The starting design is a 68-residue minibinder that lays two helices against a glycosyl hydrolase from Moraxellaceae.

Target: MLVIDDEKKFGIMWEVLCKGDSDSYQFYYGTMMFIIGDEVLPKKLTYNYTLDVIFSHLKKSFLKPYYPAGKTSDELGSIPVDIKKLSYGEIPNVCDIETAEIGMAYTGFDGYGGVQLSLAYSGESERLFYSEDNGNTFRELVLQKGTVESVINQLPNRTQLEAQLQHQSSFNK

Starting design: MSEELSPEELRKLLKESNSLDMILKVFIARGKIKTEADLEERKKKLMEKFGITEEEFFERFKEVVKNQ

In silico complex, binder last:
């Protein structure tokens, strides 16, 4: 399954693989990936995402307060940003997207393939800062303002994830 | 029912899904992959991510291009 913007620069892909392992399933497990510019993130293959929880957290990134306290999107985006300084916290406040655990999944790997996403705004544009190394280095993608939020808000809820799992099980029989 | 998929089982499921095909369609639609010469770097990254051979990659790529 894929949700992506009209210019195909920012997207989220997922596959629902199973529900929990008990008689009462409350969570939906699967894979997810970001498509960000020319990259597919995280770099490592992962499978144990709790998709309903992660998608809820991604959506919550855009509830109040969306912006760091007392800052506007124009103030955050209008200041020149030295992208290599994001990891030191020396850059004007950006809006962090809740990406905890994405790319930090188990694979016998000592833990530093994590995805971090942050947003700044400038007029009708937004600047997506993305890291595939848990905030050590960042790259930038310029998008139409509201693109990342629009894509994230299209992610499935629990009812839609159940329907997707039932459809996929029908094919895999 | 399995509580957890092995890395090998997961790679098999992703390889059998259309995830790679959808990624390739996105990059082609953006004009990032016009010929085989344009895709070499992406090919290497995608082969590693999905655990596939160069031959398997080109079979999937040919199907994606054919259906455009």

Helix 1 rests its M22, I23, V26 and F27 on a mostly nonpolar patch of target strands, including M13, I35 and V40. Binder R30, K32 and R42 form salt bridges with target D38, and helix 2 adds another, from K45 to target E39.

Nothing here has been made or tested; structures and binding effects alike are predictions. Each design adds mutations to the template, the best binder so far.

Q: Binder M22 packs against target M1, L2 and M13, I23 against M13 and V40, and V26 against I4 and I35. Is M22E with I23V and V26S positive, negative or null for affinity?

A: Strongly negative, most likely. No reliable placement emerges. Smaller or polar side chains probably cover this greasy patch poorly.

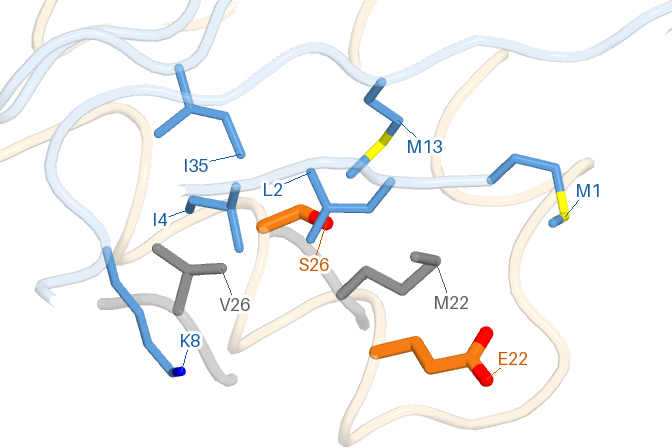
M22E and V26S overlaid on the template's pose near target M1, L2, I4, M13 and I35, with old side chains gray, new ones orange and target residues blue. These views use one predicted model apiece and draw its polar contacts as dashes; the discussion ignores those that don't recur across predictions.

Q: Binder R11 and S17 graze target L45 and E15 respectively, while I23 sits on M13 and V40. Claim: R11Q, S17T and I23F make a better binder. Agree or disagree?

A: Disagree; predicted binding is far worse, with no dependable pose. Phenylalanine may be too bulky at 23, though it is not tried alone.

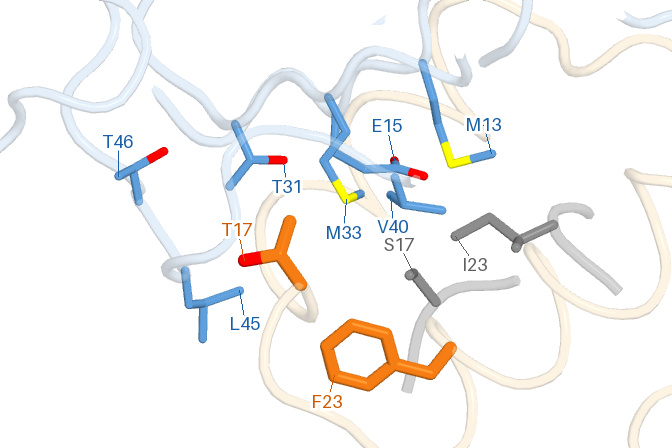
I23F and S17T overlaid on the template's pose near target M13, E15 and V40.

Q: Binder K12 has no steady partner; K49 lies on target M33 and V40 and hydrogen-bonds to P42's backbone. If I introduce K12R and K49R, does binding go down?

A: Yes, it is predicted to drop. Both keep their charge, and the uncertain pose offers no explanation.

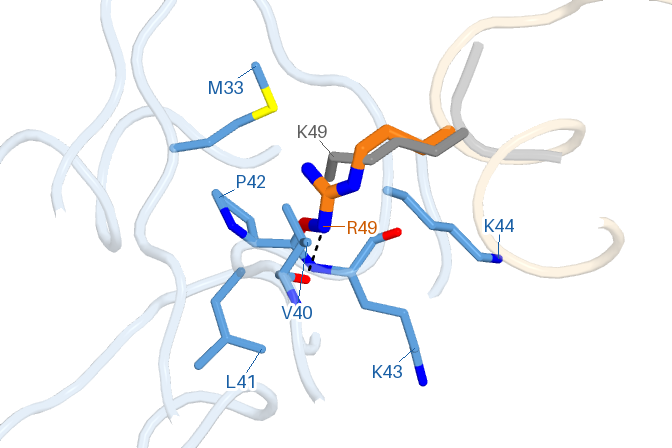
K49R beside target M33, V40 and P42.

Q: Binder L10 rests on target L45, T46 and Y47, and S19 hydrogen-bonds to E15. Which binds more tightly, the template or its L10Y, S19D variant?

A: The template, by a wide predicted margin. The variant finds no convincing pose, perhaps because aspartate at 19 repels target E15.

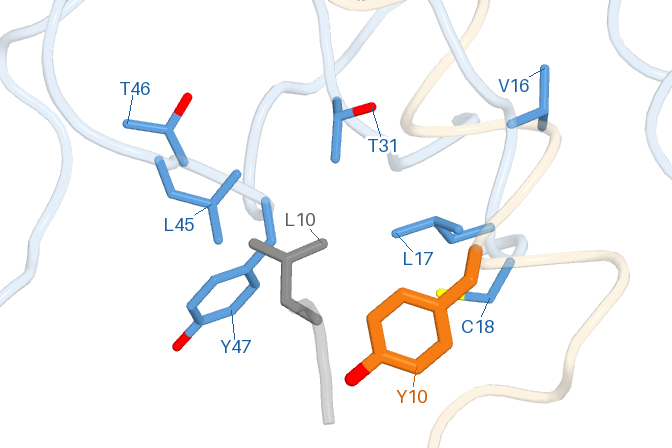
L10Y overlaid on the template's pose near target L45, T46 and Y47.

Q: Binder L5 and L10 both lean on target Y47, and L10 also on L45 and T46. Is the L5Q, L10N variant a stronger binder?

A: No, it is modelled as equivalent, so the template stays. Q5 skims target L17, C18 and Y47, N10 retains Y47, and binder F50 gains target M33. These leucines seem dispensable.

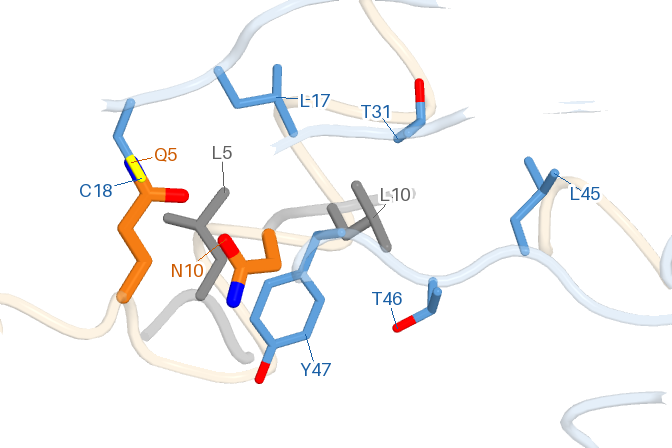
L10N and L5Q near target L17, C18, L45 and Y47.

Q: Binder M1 makes no lasting contact, while K49 meets target M33, V40 and P42. Would M1R with K49E improve, impair or maintain binding?

A: It likely impairs it severely, and the placement becomes unreliable. Glutamate cannot donate lysine's hydrogen bond to a backbone carbonyl, a plausible cause.

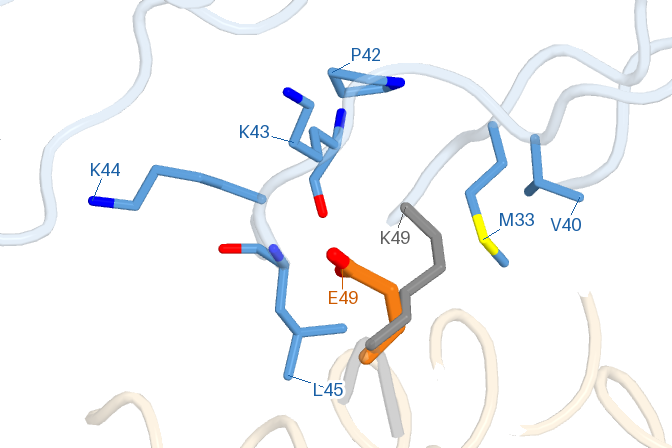
K49E overlaid on the template's pose near target M33, V40 and P42.

Q: Binder P7 has no stable contact, and R11 only brushes target L45. Is P7D with R11P positive, negative or null for affinity?

A: Negative, most likely. No trustworthy pose appears, and these sparse contacts do not explain why.

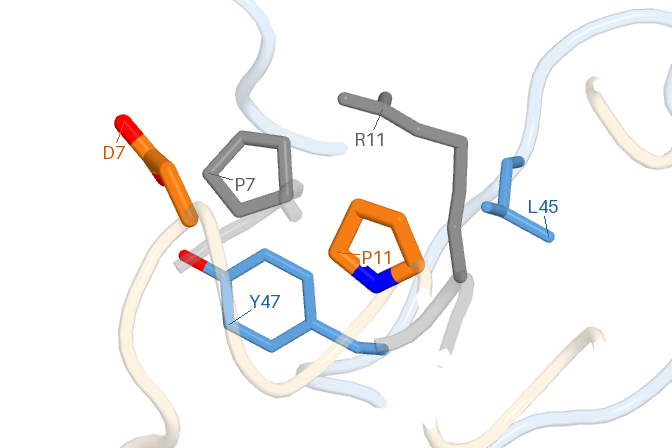
P7D and R11P overlaid on the template's pose near target L45 and Y47.

Q: Binder E16 has no regular partner, and S19 hydrogen-bonds to target E15. Claim: E16Q with S19M makes a better binder. Agree or disagree?

A: Agree, it is predicted to bind better and becomes the template. M19 spreads across target M13, W14, E15, T31 and M33, although binder L5 leaves target Y47. Since Q16 still lacks a partner, methionine's long, flexible nonpolar chain probably supplies the gain.

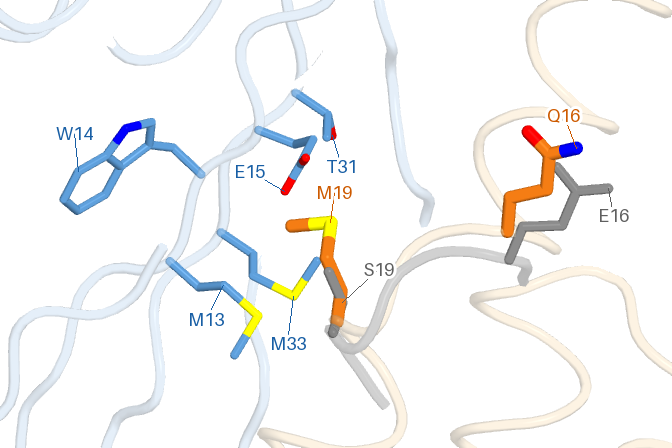
S19M and E16Q near target M13, W14, E15, T31 and M33.

Q: Binder K12 remains unengaged; K49 now packs against target V40 and L45 and hydrogen-bonds to the backbone of V40, P42 and K43. If I introduce K12R and K49R here, does binding go down?

A: Yes, the prediction falls. R49 keeps those hydrogen bonds and lies on target M33, V40 and K43, while R12 finds no partner. Binder F50 loses target L45, but the cause remains unclear.

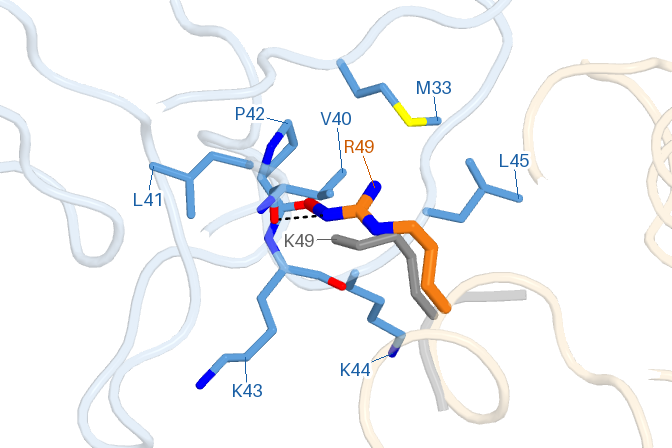
K49R beside target M33, V40, P42 and K43.

Q: Binder L10 contacts target Y47, F27 covers D38 and V40, and F50 rests on L45. Which binds more tightly, the template or its L10M, F27L, F50E variant?

A: The template is expected to, by far. M10 adds target L17 and C18, but L27 keeps only V40 and E50 disengages. The binder shifts, losing contacts with target I4, K8 and G37. The aromatic rings may hold it in place.

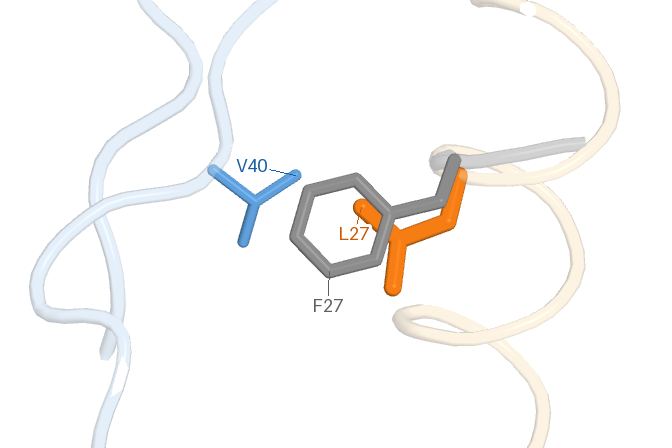
F27L beside target V40, with the old binder overlaid on the new pose.

Q: Binder V26 sits on target I4 and I35, R42 pairs with D38, and K49 grips the backbone of V40, P42 and K43. Is the V26M, R42Y, K49V variant a stronger binder?

A: No, it is computed to be weaker. M26 loses target I4, and Y42 only skims D38. V49 packs against target V40, K43 and L45, hydrogen-bonding only through its backbone. Methionine may fit poorly at 26, since neighboring I23, A29 and R30 also lose contacts.

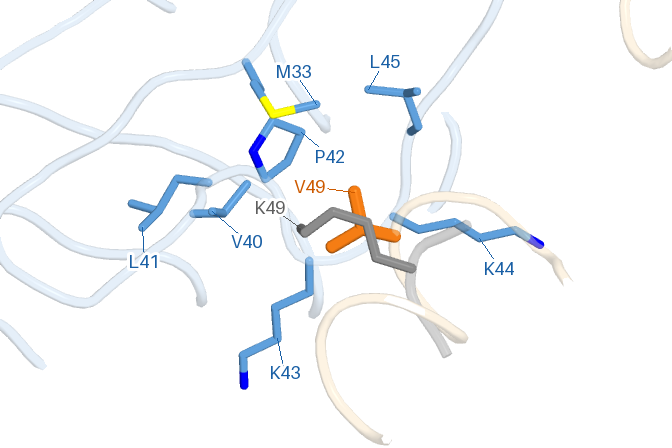
K49V beside target V40, K43 and L45.

Q: Neither K15 nor N18 of the binder holds a steady contact. Would K15A with N18R improve, impair or maintain binding?

A: It likely improves it greatly, and this becomes the template. Both new residues pack against target E15, and R18 forms a salt bridge with it. Binder M19 trades target W14 for M32. Pairing the acid's charge probably helps, with alanine perhaps making room.

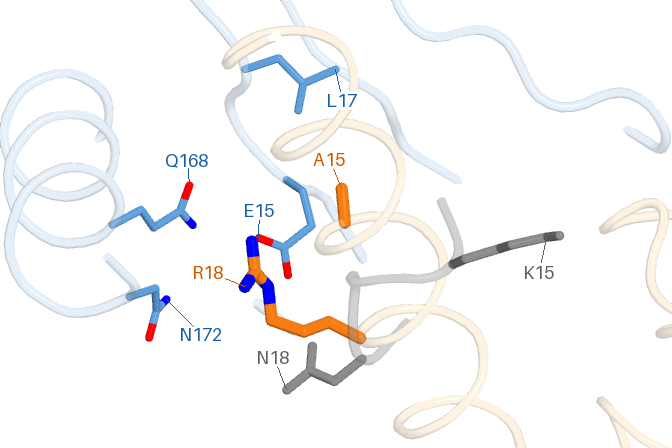
K15A and N18R near target E15 and L17, with the old binder overlaid on the new pose.

Q: Binder M22 touches target M1 and L2, and V26 touches I4 and I35; R30 pairs with D38 and hydrogen-bonds to the K8 and G37 backbones. Is M22Y with V26A and R30N positive, negative or null for affinity?

A: Negative, most likely. Y22 adds target M13, but A26 hardly reaches its partners and N30 keeps only K8. Binder K32 also releases target D38. Thinner packing and lost salt bridges could both contribute.

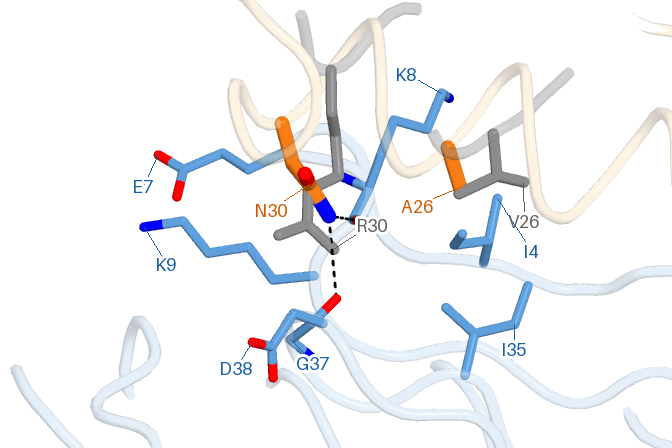
R30N and V26A near target I4, K8, I35, G37 and D38.

Q: Binder R11 packs against target L17 and hydrogen-bonds to its backbone; M19 covers M13, E15, T31, M32 and M33. Claim: R11K with M19S makes a better binder. Agree or disagree?

A: Disagree; modelled binding is far worse. K11 disengages, and S19 merely contacts target M13 and hydrogen-bonds to E15. This again suggests that methionine's broad coverage matters.

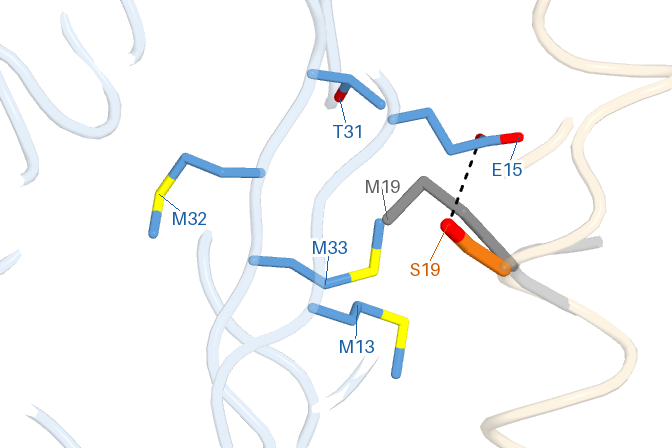
M19S beside target M13, E15, T31, M32 and M33.

Q: Binder M22 lies on target M1 and L2, K25 has no steady partner, and R42 salt-bridges and hydrogen-bonds to D38. If I introduce M22A, K25D and R42W, does binding go down?

A: No, it is predicted to hold steady, and the template stays. A22 grazes target M13, D25 stays free, and W42 rests on D38. Binder F27 gains target I35 while K45 loses its bridge to E39. Neither M22 nor R42 appears essential.

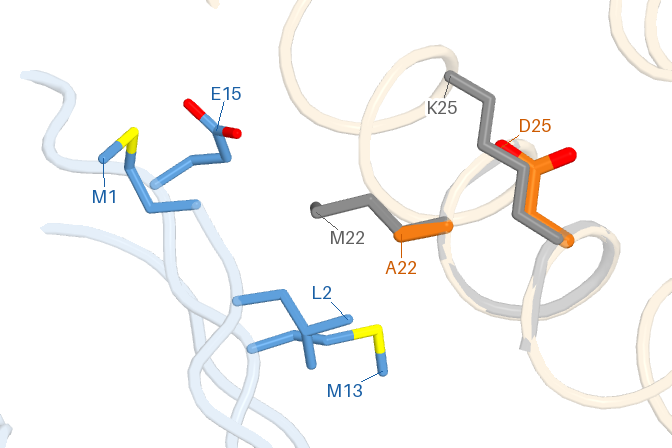
M22A and K25D near target M1, L2 and M13.

Q: Binder R11 holds target L17, R42 pairs with D38, and K49 contacts M33 and the backbone of V40, P42 and K43. Which binds more tightly, the template or its R11P, R42Y, K49R variant?

A: The variant is predicted to, and becomes the template. P11 skims target L17 and N172, and Y42 skims D38. R49 forms salt bridges with target E39 and E132 and hydrogen-bonds to the V40, K43 and L45 backbones. Those bridges, absent with K49R earlier, may explain the gain. Each mutation has also appeared in a weaker design, so context seems to matter.

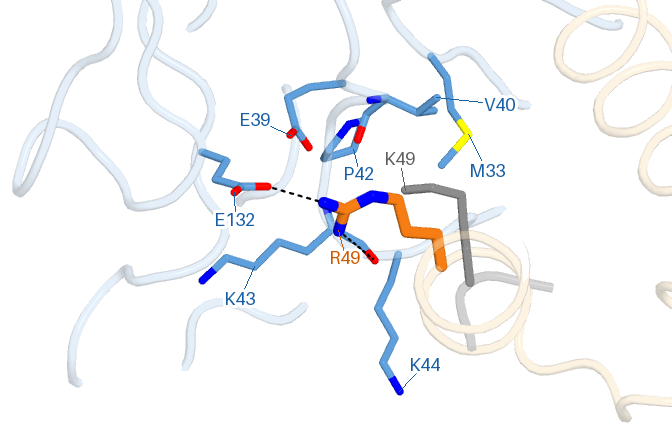
K49R among target M33, E39, V40, K43 and E132.

Q: Binder D21 and K25 lack steady partners, while I23 packs against target M13 and V40. Is the D21K, I23A, K25N variant a stronger binder?

A: No, predicted binding is far weaker. K21 and N25 stay unengaged, and A23 touches target M13 and I35 but loses V40. Binder R18 and F50 also lose packing. Alanine probably leaves a gap.

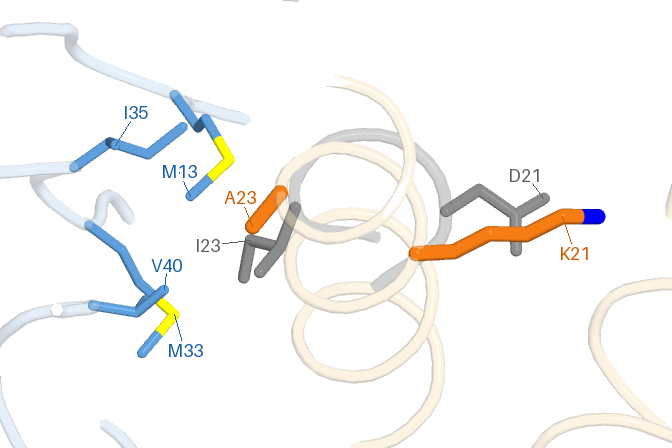
I23A and D21K near target M13, I35 and V40.

The best design overall carries R11P, K15A, E16Q, N18R, S19M, R42Y and K49R. It has a confidently modelled interface and is predicted to bind far better than the start.

Final design: MSEELSPEELPKLLAQSRMLDMILKVFIARGKIKTEADLEEYKKKLMERFGITEEEFFERFKEVVKNQ

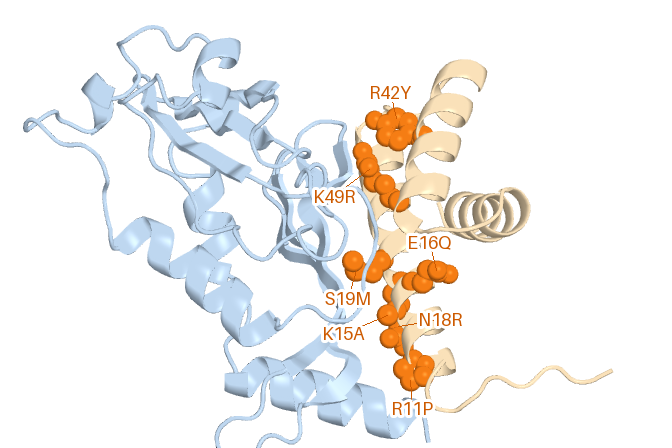
The final complex, with the target pale blue, the binder pale orange and side chains that differ from the start as orange spheres.

The predictions favor a nonpolar core against the target's strands: methionine at binder position 19, isoleucine at 23, valine at 26 and phenylalanines at 27 and 50. Around it they favor positive side chains facing the target's acids: R18, with a small neighbor at 15, for E15; R30 and K32 for D38; K45 for E39; and, in the final context, R49 for E39 and E132. Binder positions 5, 10, 22 and 42 tolerate some substitutions.

The predictions disfavor resizing 23 or 26, placing acids at 19, 22, 49 or 50, and combining K12R with K49R. Because mutations always came in groups, each single-position preference remains an inference.